# A nanobody against the bacterial protein GlcG

Target, GlcG: MDRLTLAQASQIVGVALEAAREHGFKPMAVVVLDEAGHLKAAQREDGASMSRVDIAQGKAWASASMGVSSRALLARAKDNPTFFNALSAMNAGKFIPQTGAVVIRNEAGDVLGAVGASGGTGDEDEMICIAGVTAAGLQHG

Starting nanobody, numbered sequentially along the chain: QVQLQESGGGLVQPGGSLRLSCAASGTLSSILAMGWYRQAPGKERELVASITKRRRIFYAESVEGRFTISRDNVKNTLYLQMNSLKPEDTAMYYCRDNKEDSWGQGTQVTVSS

A model of the two together, with the target as the first chain:
Amino acid sequence: MDRLTLAQASQIVGVALEAAREHGFKPMAVVVLDEAGHLKAAQREDGASMSRVDIAQGKAWASASMGVSSRALLARAKDNPTFFNALSAMNAGKFIPQTGAVVIRNEAGDVLGAVGASGGTGDEDEMICIAGVTAAGLQHG
Amino acid sequence: QVQLQESGGGLVQPGGSLRLSCAASGTLSSILAMGWYRQAPGKERELVASITKRRRIFYAESVEGRFTISRDNVKNTLYLQMNSLKPEDTAMYYCRDNKEDSWGQGTQVTVSS
Repeated sequence: MDRLTLAQASQIVGVALEAAREHGFKPMAVVVLDEAGHLKAAQREDGASMSRVDIAQGKAWASASMGVSSRALLARAKDNPTFFNALSAMNAGKFIPQTGAVVIRNEAGDVLGAVGASGGTGDEDEMICIAGVTAAGLQHG
Repeated sequence: QVQLQESGGGLVQPGGSLRLSCAASGTLSSILAMGWYRQAPGKERELVASITKRRRIFYAESVEGRFTISRDNVKNTLYLQMNSLKPEDTAMYYCRDNKEDSWGQGTQVTVSS
């Protein structure tokens, strides 16, 4: 099974932040986790508040653990808030089912990890993540 | 400061097309990036597409392949060509200067049979 490399994770973070600057979004934090939810790479732009890394990581963790985008998790959390609140509590608040993270996959569809962002709107956060994954030659979602 | 005015919305059947325009009163070429956002009843405003000064483009997955964003710096106009419209595209559509957080008044798009 392929594993996400540091080179790929670093490219994802770099391209995501580059996209955020090109599109004029607010300062971002971007976090890449592997398939086991362990940190591979993270960066926080100047001006992004201290909580942005934790939020980005929580979105990415939720996506990696469930194998779907955090947008899809938000939709499910709205349908079943009791269960998703329990998931967040079980994970010491590191499970954040909010738009702004996507799963990273190889061409075969295997989960390699997830990337999450925080600083703009959820949609803006998600778009820069997708830009990073695509630039690394990987699949999302 | 740039003032933005959307036009081109309307009622259309599923599968139809519309072209939205966003006229800028100031100098569009000074704007780093612009976007189209939409807001359906009872939902939060969502990003549809964004285009940078250098013509780097993002599309929401729900519209990719169906919508095309473009900007004409000579005419100071941002466009959104919407093809293969679906009922779920029904929303108020807004153009935005992303960095300045400046918005137009919006134009309504309604897709219904």

All structures and outcomes here are computed predictions, and none has been measured.

## CDR2 and its neighbours at target Glu22

The first candidate combines L32Y, T52S and R56N. In the starting binder, all three old residues rest against target Glu22, with Arg56 forming a salt bridge to it and Thr52 also touching target His23. If the binder takes on these changes, its engagement is predicted to be enhanced. Ser52 and Asn56 both hydrogen-bond to Glu22, while Tyr32 finds no lasting partner. The new bonds may outweigh the lost salt bridge, and all three changes are carried forward.

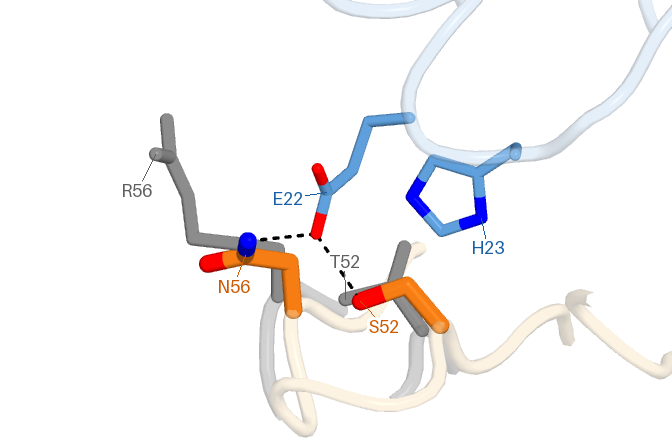
T52S and R56N beside target Glu22 and His23, with old side chains gray, new ones orange and target residues blue. These views use one predicted model apiece and draw its polar contacts as dashes; a bond that most other predictions lack is treated as absent in the text.

The next candidate carries M34L, N56R and K99E. Binder Met34 has no steady contact, Asn56 hydrogen-bonds to target Glu22, and Lys99 grazes target Gly24. With these changes, predicted affinity decreases sharply from that of the best design so far. Arg56 touches Glu22 without the hydrogen bond. The charge reversal at 99 could also matter near an acidic surface, but the contacts do not settle the cause.

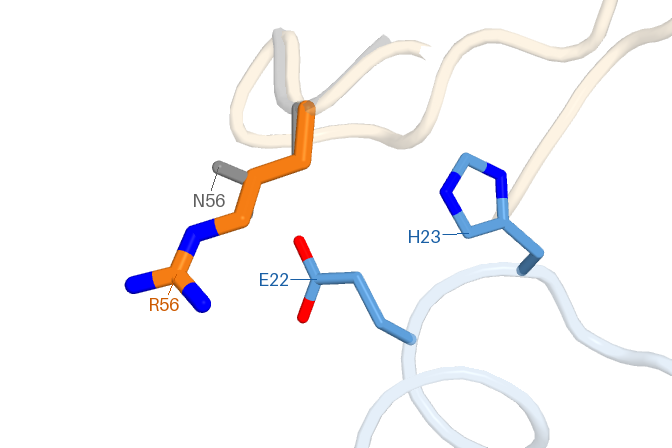
N56R beside target Glu22 and His23.

## The surface around target His23 and Met127

F58I and N98H replace binder Phe58, which lies against target Ala19, His23, Met127 and Ala131, and binder Asn98, which hydrogen-bonds to the His23 backbone and touches target Gly24. Where these changes are made, modelled affinity falls steeply. His98 keeps the backbone bond and meets target Phe25, but Ile58 reaches only His23 and Met127. A β-branched side chain may cover this largely nonpolar patch poorly.

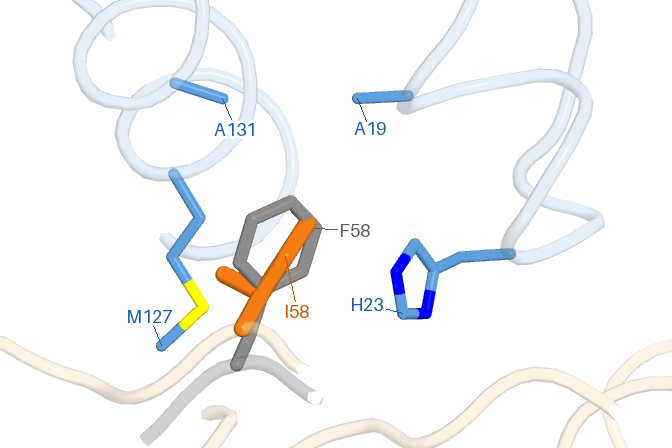
F58I with target Ala19, His23, Met127 and Ala131.

I57Y, F58E, N98R and K99R alter the same two binder residues, along with Ile57 and Lys99, which skim target His23 and Gly24 respectively. The set seems to diminish predicted affinity greatly. No reliable bound arrangement emerges, so new contacts cannot be read. Placing a carboxylate on the nonpolar patch is one plausible cost.

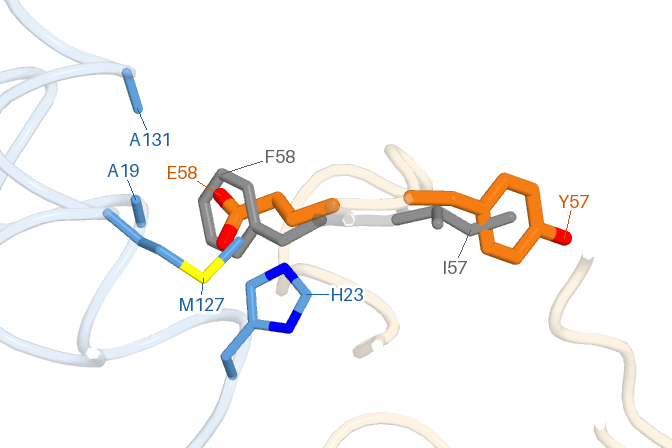
F58E and I57Y, laid onto the earlier design's pose, with target Ala19, His23, Met127 and Ala131.

Another candidate joins S50L, F58L and Y59R. Binder Ser50 hydrogen-bonds to target His23, Phe58 covers the nonpolar patch, and Tyr59 brushes target Met127. In silico, these changes should lower affinity. Leu50 and Leu58 both meet target His23 and Phe25, and Leu58 also touches Met127. Binder Ser52 and Asn56 gain contacts with His23, but the hydrogen bond from position 50 disappears, as does one between binder Tyr37 and target Glu124. Those polar losses may outweigh the added contact.

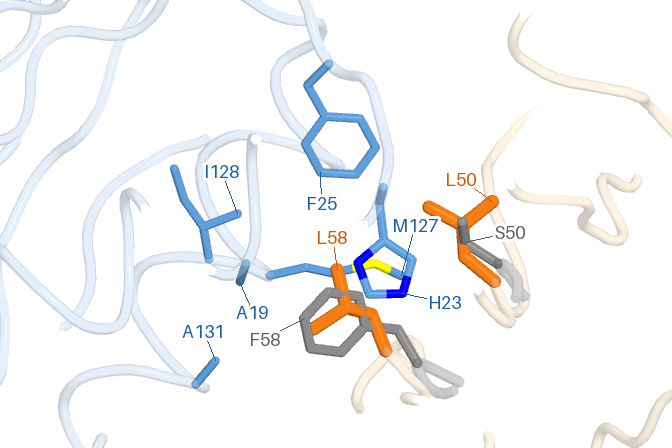
F58L and S50L with target Ala19, His23, Phe25, Met127, Ile128 and Ala131.

M34L, N56R, F58L and E100R come next. Binder Met34 and Glu100 have no regular target partners, Asn56 bonds to target Glu22, and Phe58 occupies the patch. If the binder adopts all four, its engagement is expected to be enhanced. Leu58 lies against target His23, Phe25 and Met127, binder Leu47 gains contact with Phe25, and Arg56 leans on Glu22. Leu34 and Arg100 make no steady contact. A closer fit around Phe25 and a more positive binder may both help, though neither is tested alone. This becomes the best design so far.

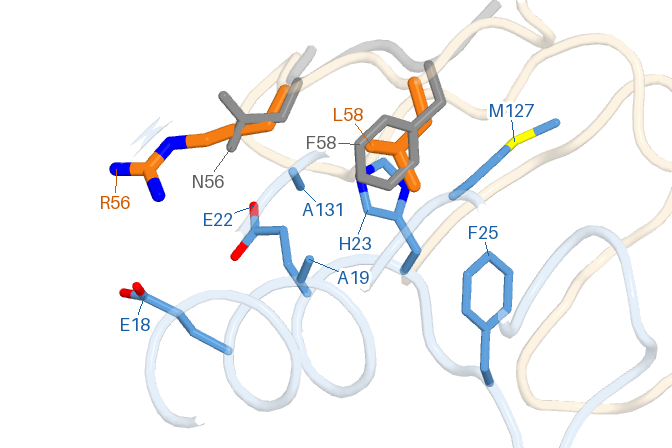
F58L and N56R with target Glu18, Ala19, Glu22, His23, Phe25, Met127 and Ala131.

S50E, L58I and Y59L replace the binder's new Leu58, its His23-bonding Ser50, and Tyr59 at the fringe of target Met127. In that event, computed affinity decreases greatly. The binder cannot be placed with confidence. Glutamate may be too large for the serine's space, and isoleucine may again be the wrong shape at 58.

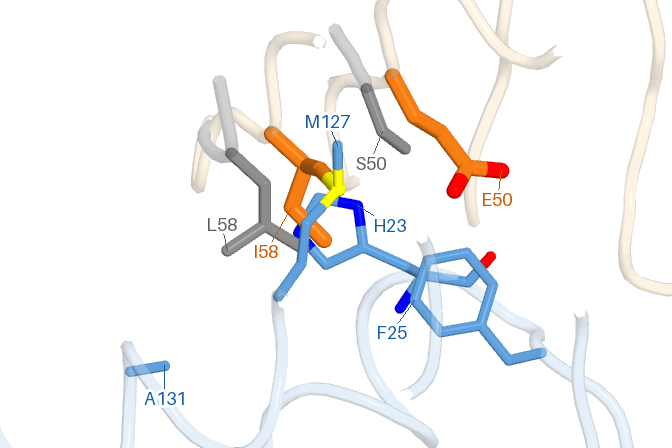
L58I and S50E with target His23, Phe25, Met127 and Ala131.

## The loops along target Arg21 to Phe25

The following candidate carries S52H, R54K, R56L and I57T. Target Glu22 has a hydrogen bond with binder Ser52, a salt bridge with Arg54 and contact with Arg56, while binder Ile57 just reaches target His23. Where these changes are made, predicted affinity drops steeply. His52 and Leu56 still touch Glu22, but Lys54 has no steady partner, and binder Tyr32 loses a hydrogen bond to the backbone of target Arg21. Depriving the Glu22 carboxylate of its polar partners is a likely cause.

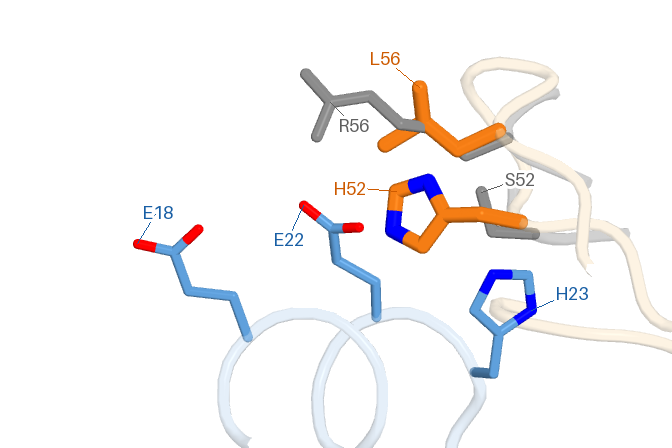
S52H and R56L beside target Glu18, Glu22 and His23.

S52R, R54H and N98F replace the binder's same two polar partners for target Glu22, together with Asn98, which bonds to the backbone of target His23. The combination seems to diminish modelled affinity severely. No dependable complex is predicted. Arginine may crowd position 52, and a phenylalanine side chain cannot supply the hydrogen bond at 98.

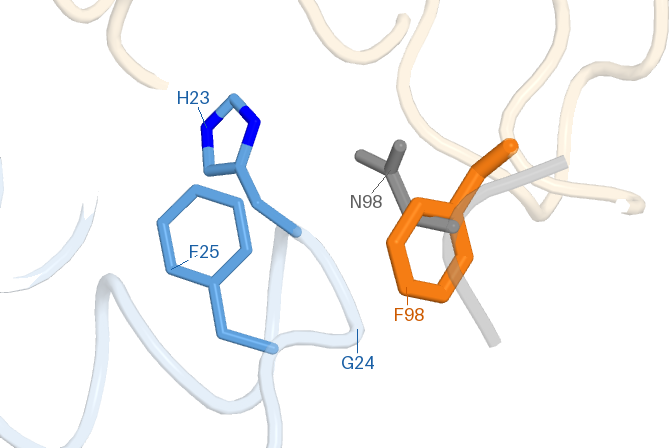
N98F beside target His23, Gly24 and Phe25.

S50H and I51Q change two binder residues near target His23: Ser50 bonds to it and rests against it, while Ile51 only grazes it. In silico, the pair should lower affinity substantially. His50 keeps a hydrogen bond and adds contact with target Phe25, yet binder Asn98 loses its backbone bond, and binder Tyr32 its bond to target Arg21 and contact with Glu22. A larger residue at 50 may push the neighbouring loops out of position.

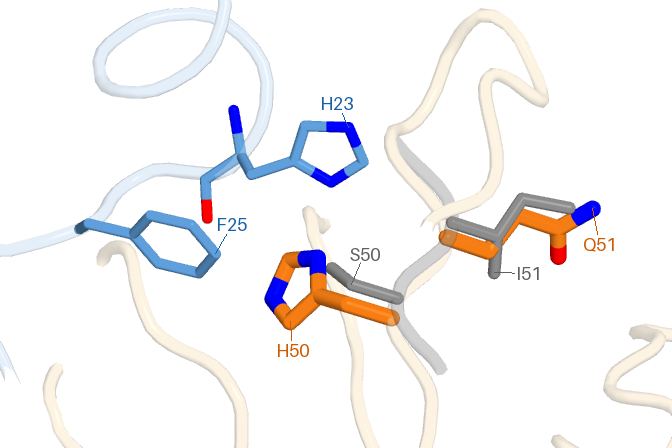
S50H and I51Q beside target His23 and Phe25.

Y32L and Y59E are paired next. Binder Tyr32 bonds to the backbone of target Arg21 and lies against Arg21, Glu22 and Gly24, whereas binder Tyr59 only skims target Met127. If the binder takes on both, its predicted engagement is enhanced. Leu32 and Glu59 touch those same target residues only faintly, so the contacts do not explain the gain. Both changes are kept in the best design so far.

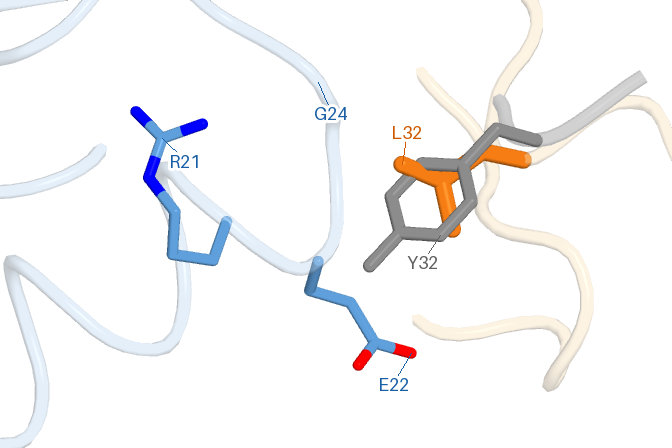
Y32L beside target Arg21, Glu22 and Gly24.

## CDR3 at target Glu124

A33I, L58T, R96Y and K99R span the interface. Binder Ala33 sits against target His23, Leu58 covers the nonpolar patch, Arg96 forms a salt bridge with target Glu124, and Lys99 brushes target Gly24. With these changes, affinity is expected to decrease sharply. The prediction offers no trustworthy placement. Losing the charge at 96, crowding position 33 and shrinking the nonpolar side chain at 58 could each contribute.

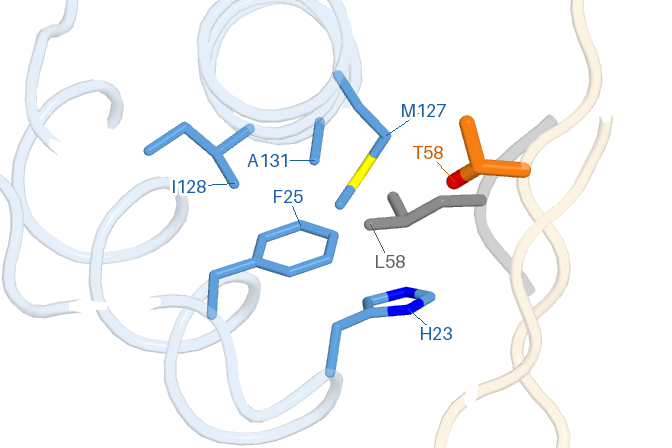
L58T with target His23, Phe25, Met127, Ile128 and Ala131.

L32N, R56Y and R96T affect the binder's lightly engaged Leu32, Arg56 beside target Glu22, and the Arg96 bridge to target Glu124. Where they are made, computed affinity falls a long way. The binder shifts: Tyr56 meets target Val15, Glu18 and Ala19 and hydrogen-bonds to Glu18 and the His23 backbone, while binder Arg54 bridges to Glu18 and Asn32 touches Glu22. However, Glu124 loses its contacts with binder positions 96, 37 and 47. The gains on one side apparently cannot repay letting go of the other.

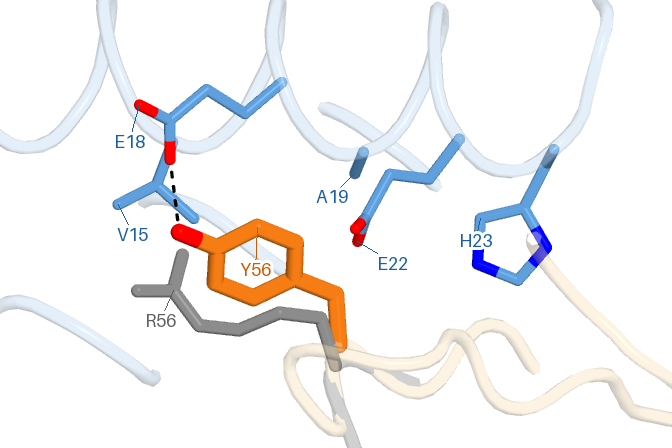
R56Y, with the old binder laid onto the new pose, beside target Val15, Glu18, Ala19, Glu22 and His23.

## Both flanks of target His23

L32N and S52Q replace binder Leu32, which grazes target Arg21, Glu22 and Gly24, and binder Ser52, which hydrogen-bonds to Glu22. Together they seem to diminish predicted affinity greatly. Asn32 only skims Glu22, and Gln52 touches Glu22 and His23 without the bond. The Glu22 salt bridge passes from binder Arg54 to Arg56, and Leu58 loses target Met127. The longer side chain at 52 may unseat CDR2.

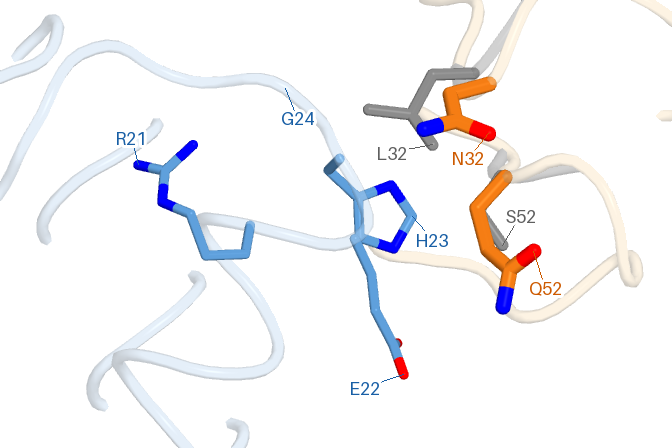
S52Q and L32N beside target Arg21, Glu22, His23 and Gly24.

L58Q and N98P change binder Leu58, lying on target His23, Phe25 and Met127, and binder Asn98, bonded to the His23 backbone. In silico, they should lower affinity markedly. Gln58 loses Phe25, and Pro98 touches Gly24 and Phe25 but cannot donate a hydrogen bond. These losses appear to outweigh a new salt bridge from binder Asp101 to target Lys26 and added contact between binder Tyr37 and target Glu124.

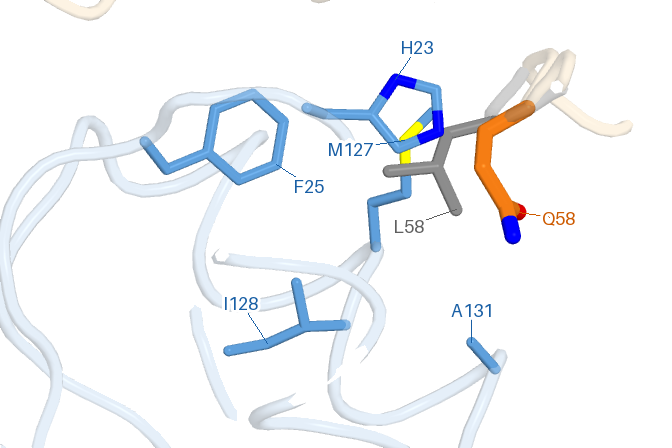
L58Q with target His23, Phe25, Met127, Ile128 and Ala131.

A33K, S52A and R56Q alter binder Ala33, against target His23, and binder Ser52 and Arg56, both at target Glu22. If the binder takes these on, its modelled engagement is badly impaired. Lys33 bonds to the backbone of target Arg21 and stretches along Glu22, His23 and Gly24. Gln56 bonds to the His23 backbone, and binder Asn98 gains target Phe25. Ala52 touches Glu22 and His23 but lacks a hydroxyl. That missing group, or lysine's bulk, may be responsible.

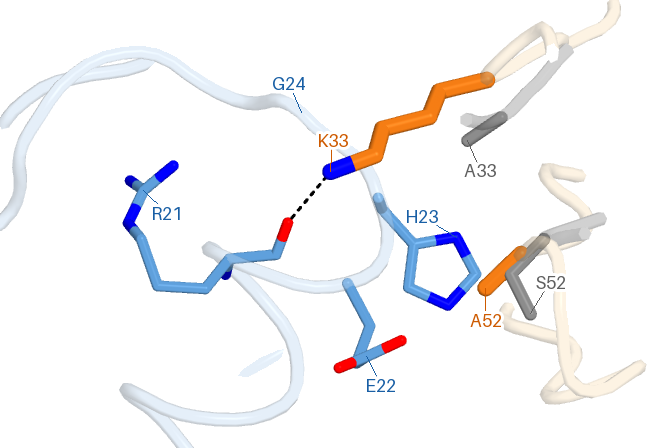
A33K and S52A beside target Arg21, Glu22, His23 and Gly24.

L32V and I51V shorten two binder residues: Leu32 brushes target Arg21, Glu22 and Gly24, and Ile51 brushes target His23. In this case, predicted affinity stays about the same. Both valines remain marginal, with Val32 also just reaching His23, which probably explains why the trimming is tolerated. Neither change is carried forward.

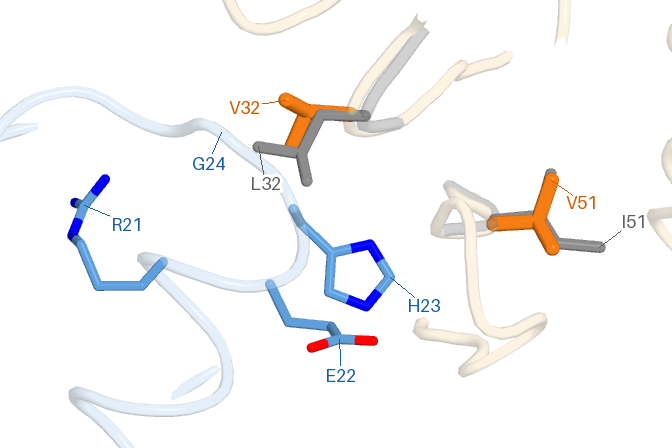
L32V and I51V beside target Arg21, Glu22, His23 and Gly24.

L32K, L58F and E59Y replace the binder's peripheral Leu32 and Glu59, along with Leu58 on target His23, Phe25 and Met127. Where these changes are made, computed affinity drops sharply. Lys32 grazes target Arg21 and Glu22, Tyr59 has no lasting contact, and Phe58 retains only Met127. The rigid ring may fit this version of the interface less well than leucine, although the other changes could share the cost.

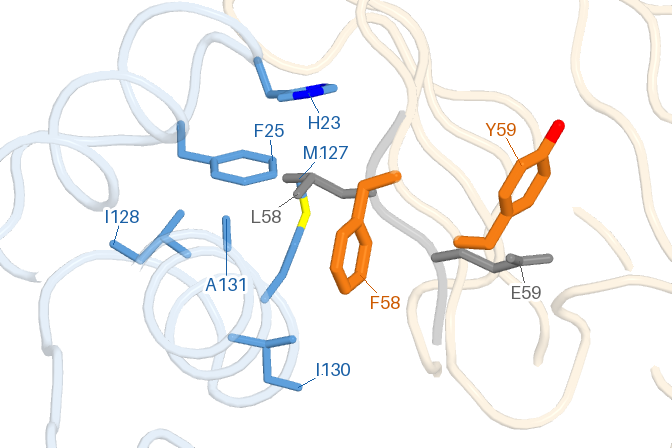
L58F and E59Y with target His23, Phe25, Met127, Ile128, Ile130 and Ala131.

## The whole interface

The best design overall is the candidate that introduces Y32L and Y59E, and it is predicted to bind far better than the start, with a confidently modelled interface. It carries M34L, T52S, F58L, Y59E and E100R, positions 32 and 56 having returned to their original residues.

Final nanobody: QVQLQESGGGLVQPGGSLRLSCAASGTLSSILALGWYRQAPGKERELVASISKRRRILEAESVEGRFTISRDNVKNTLYLQMNSLKPEDTAMYYCRDNKRDSWGQGTQVTVSS

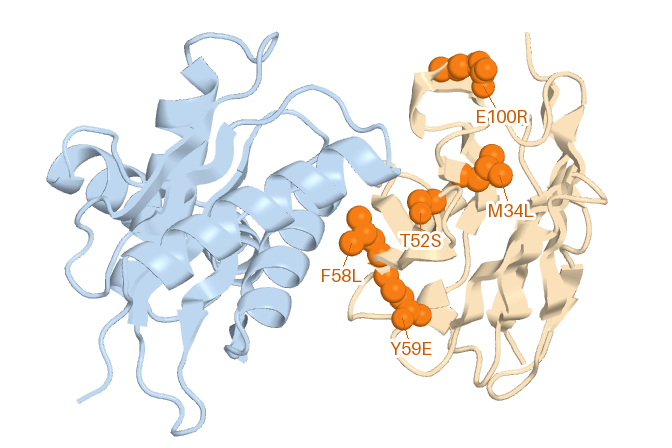
The final complex, with the target pale blue, the binder pale orange and side chains that differ from the start as orange spheres.

The predictions favor a binder that holds both target Glu22 and Glu124 with polar partners. At Glu22, that means a small hydrogen-bonding Ser52 and a salt-bridging Arg54, with Arg56 alongside. At Glu124, it means the charge of binder Arg96 and the hydrogen bond of Tyr37. Target His23 is best met by compact binder residues: Ala33 against it, Ser50 bonded to it and Asn98 bonded to its backbone.

Target Phe25 and Met127 favor nonpolar cover from binder Leu58 and Leu47. The framework also contributes a backbone hydrogen bond from Leu47 to target Asp123 and a hydrogen bond from Glu61 to target His140. Binder positions 32 and 51 are peripheral and tolerate valine.

Because the changes come in groups, lessons about single positions remain inferences. With that caution, the predictions disfavor bulky residues at binder positions 33, 50 and 52, polar or β-branched residues at 58, and replacement of Arg96 or Asn98, even when new contacts appear elsewhere.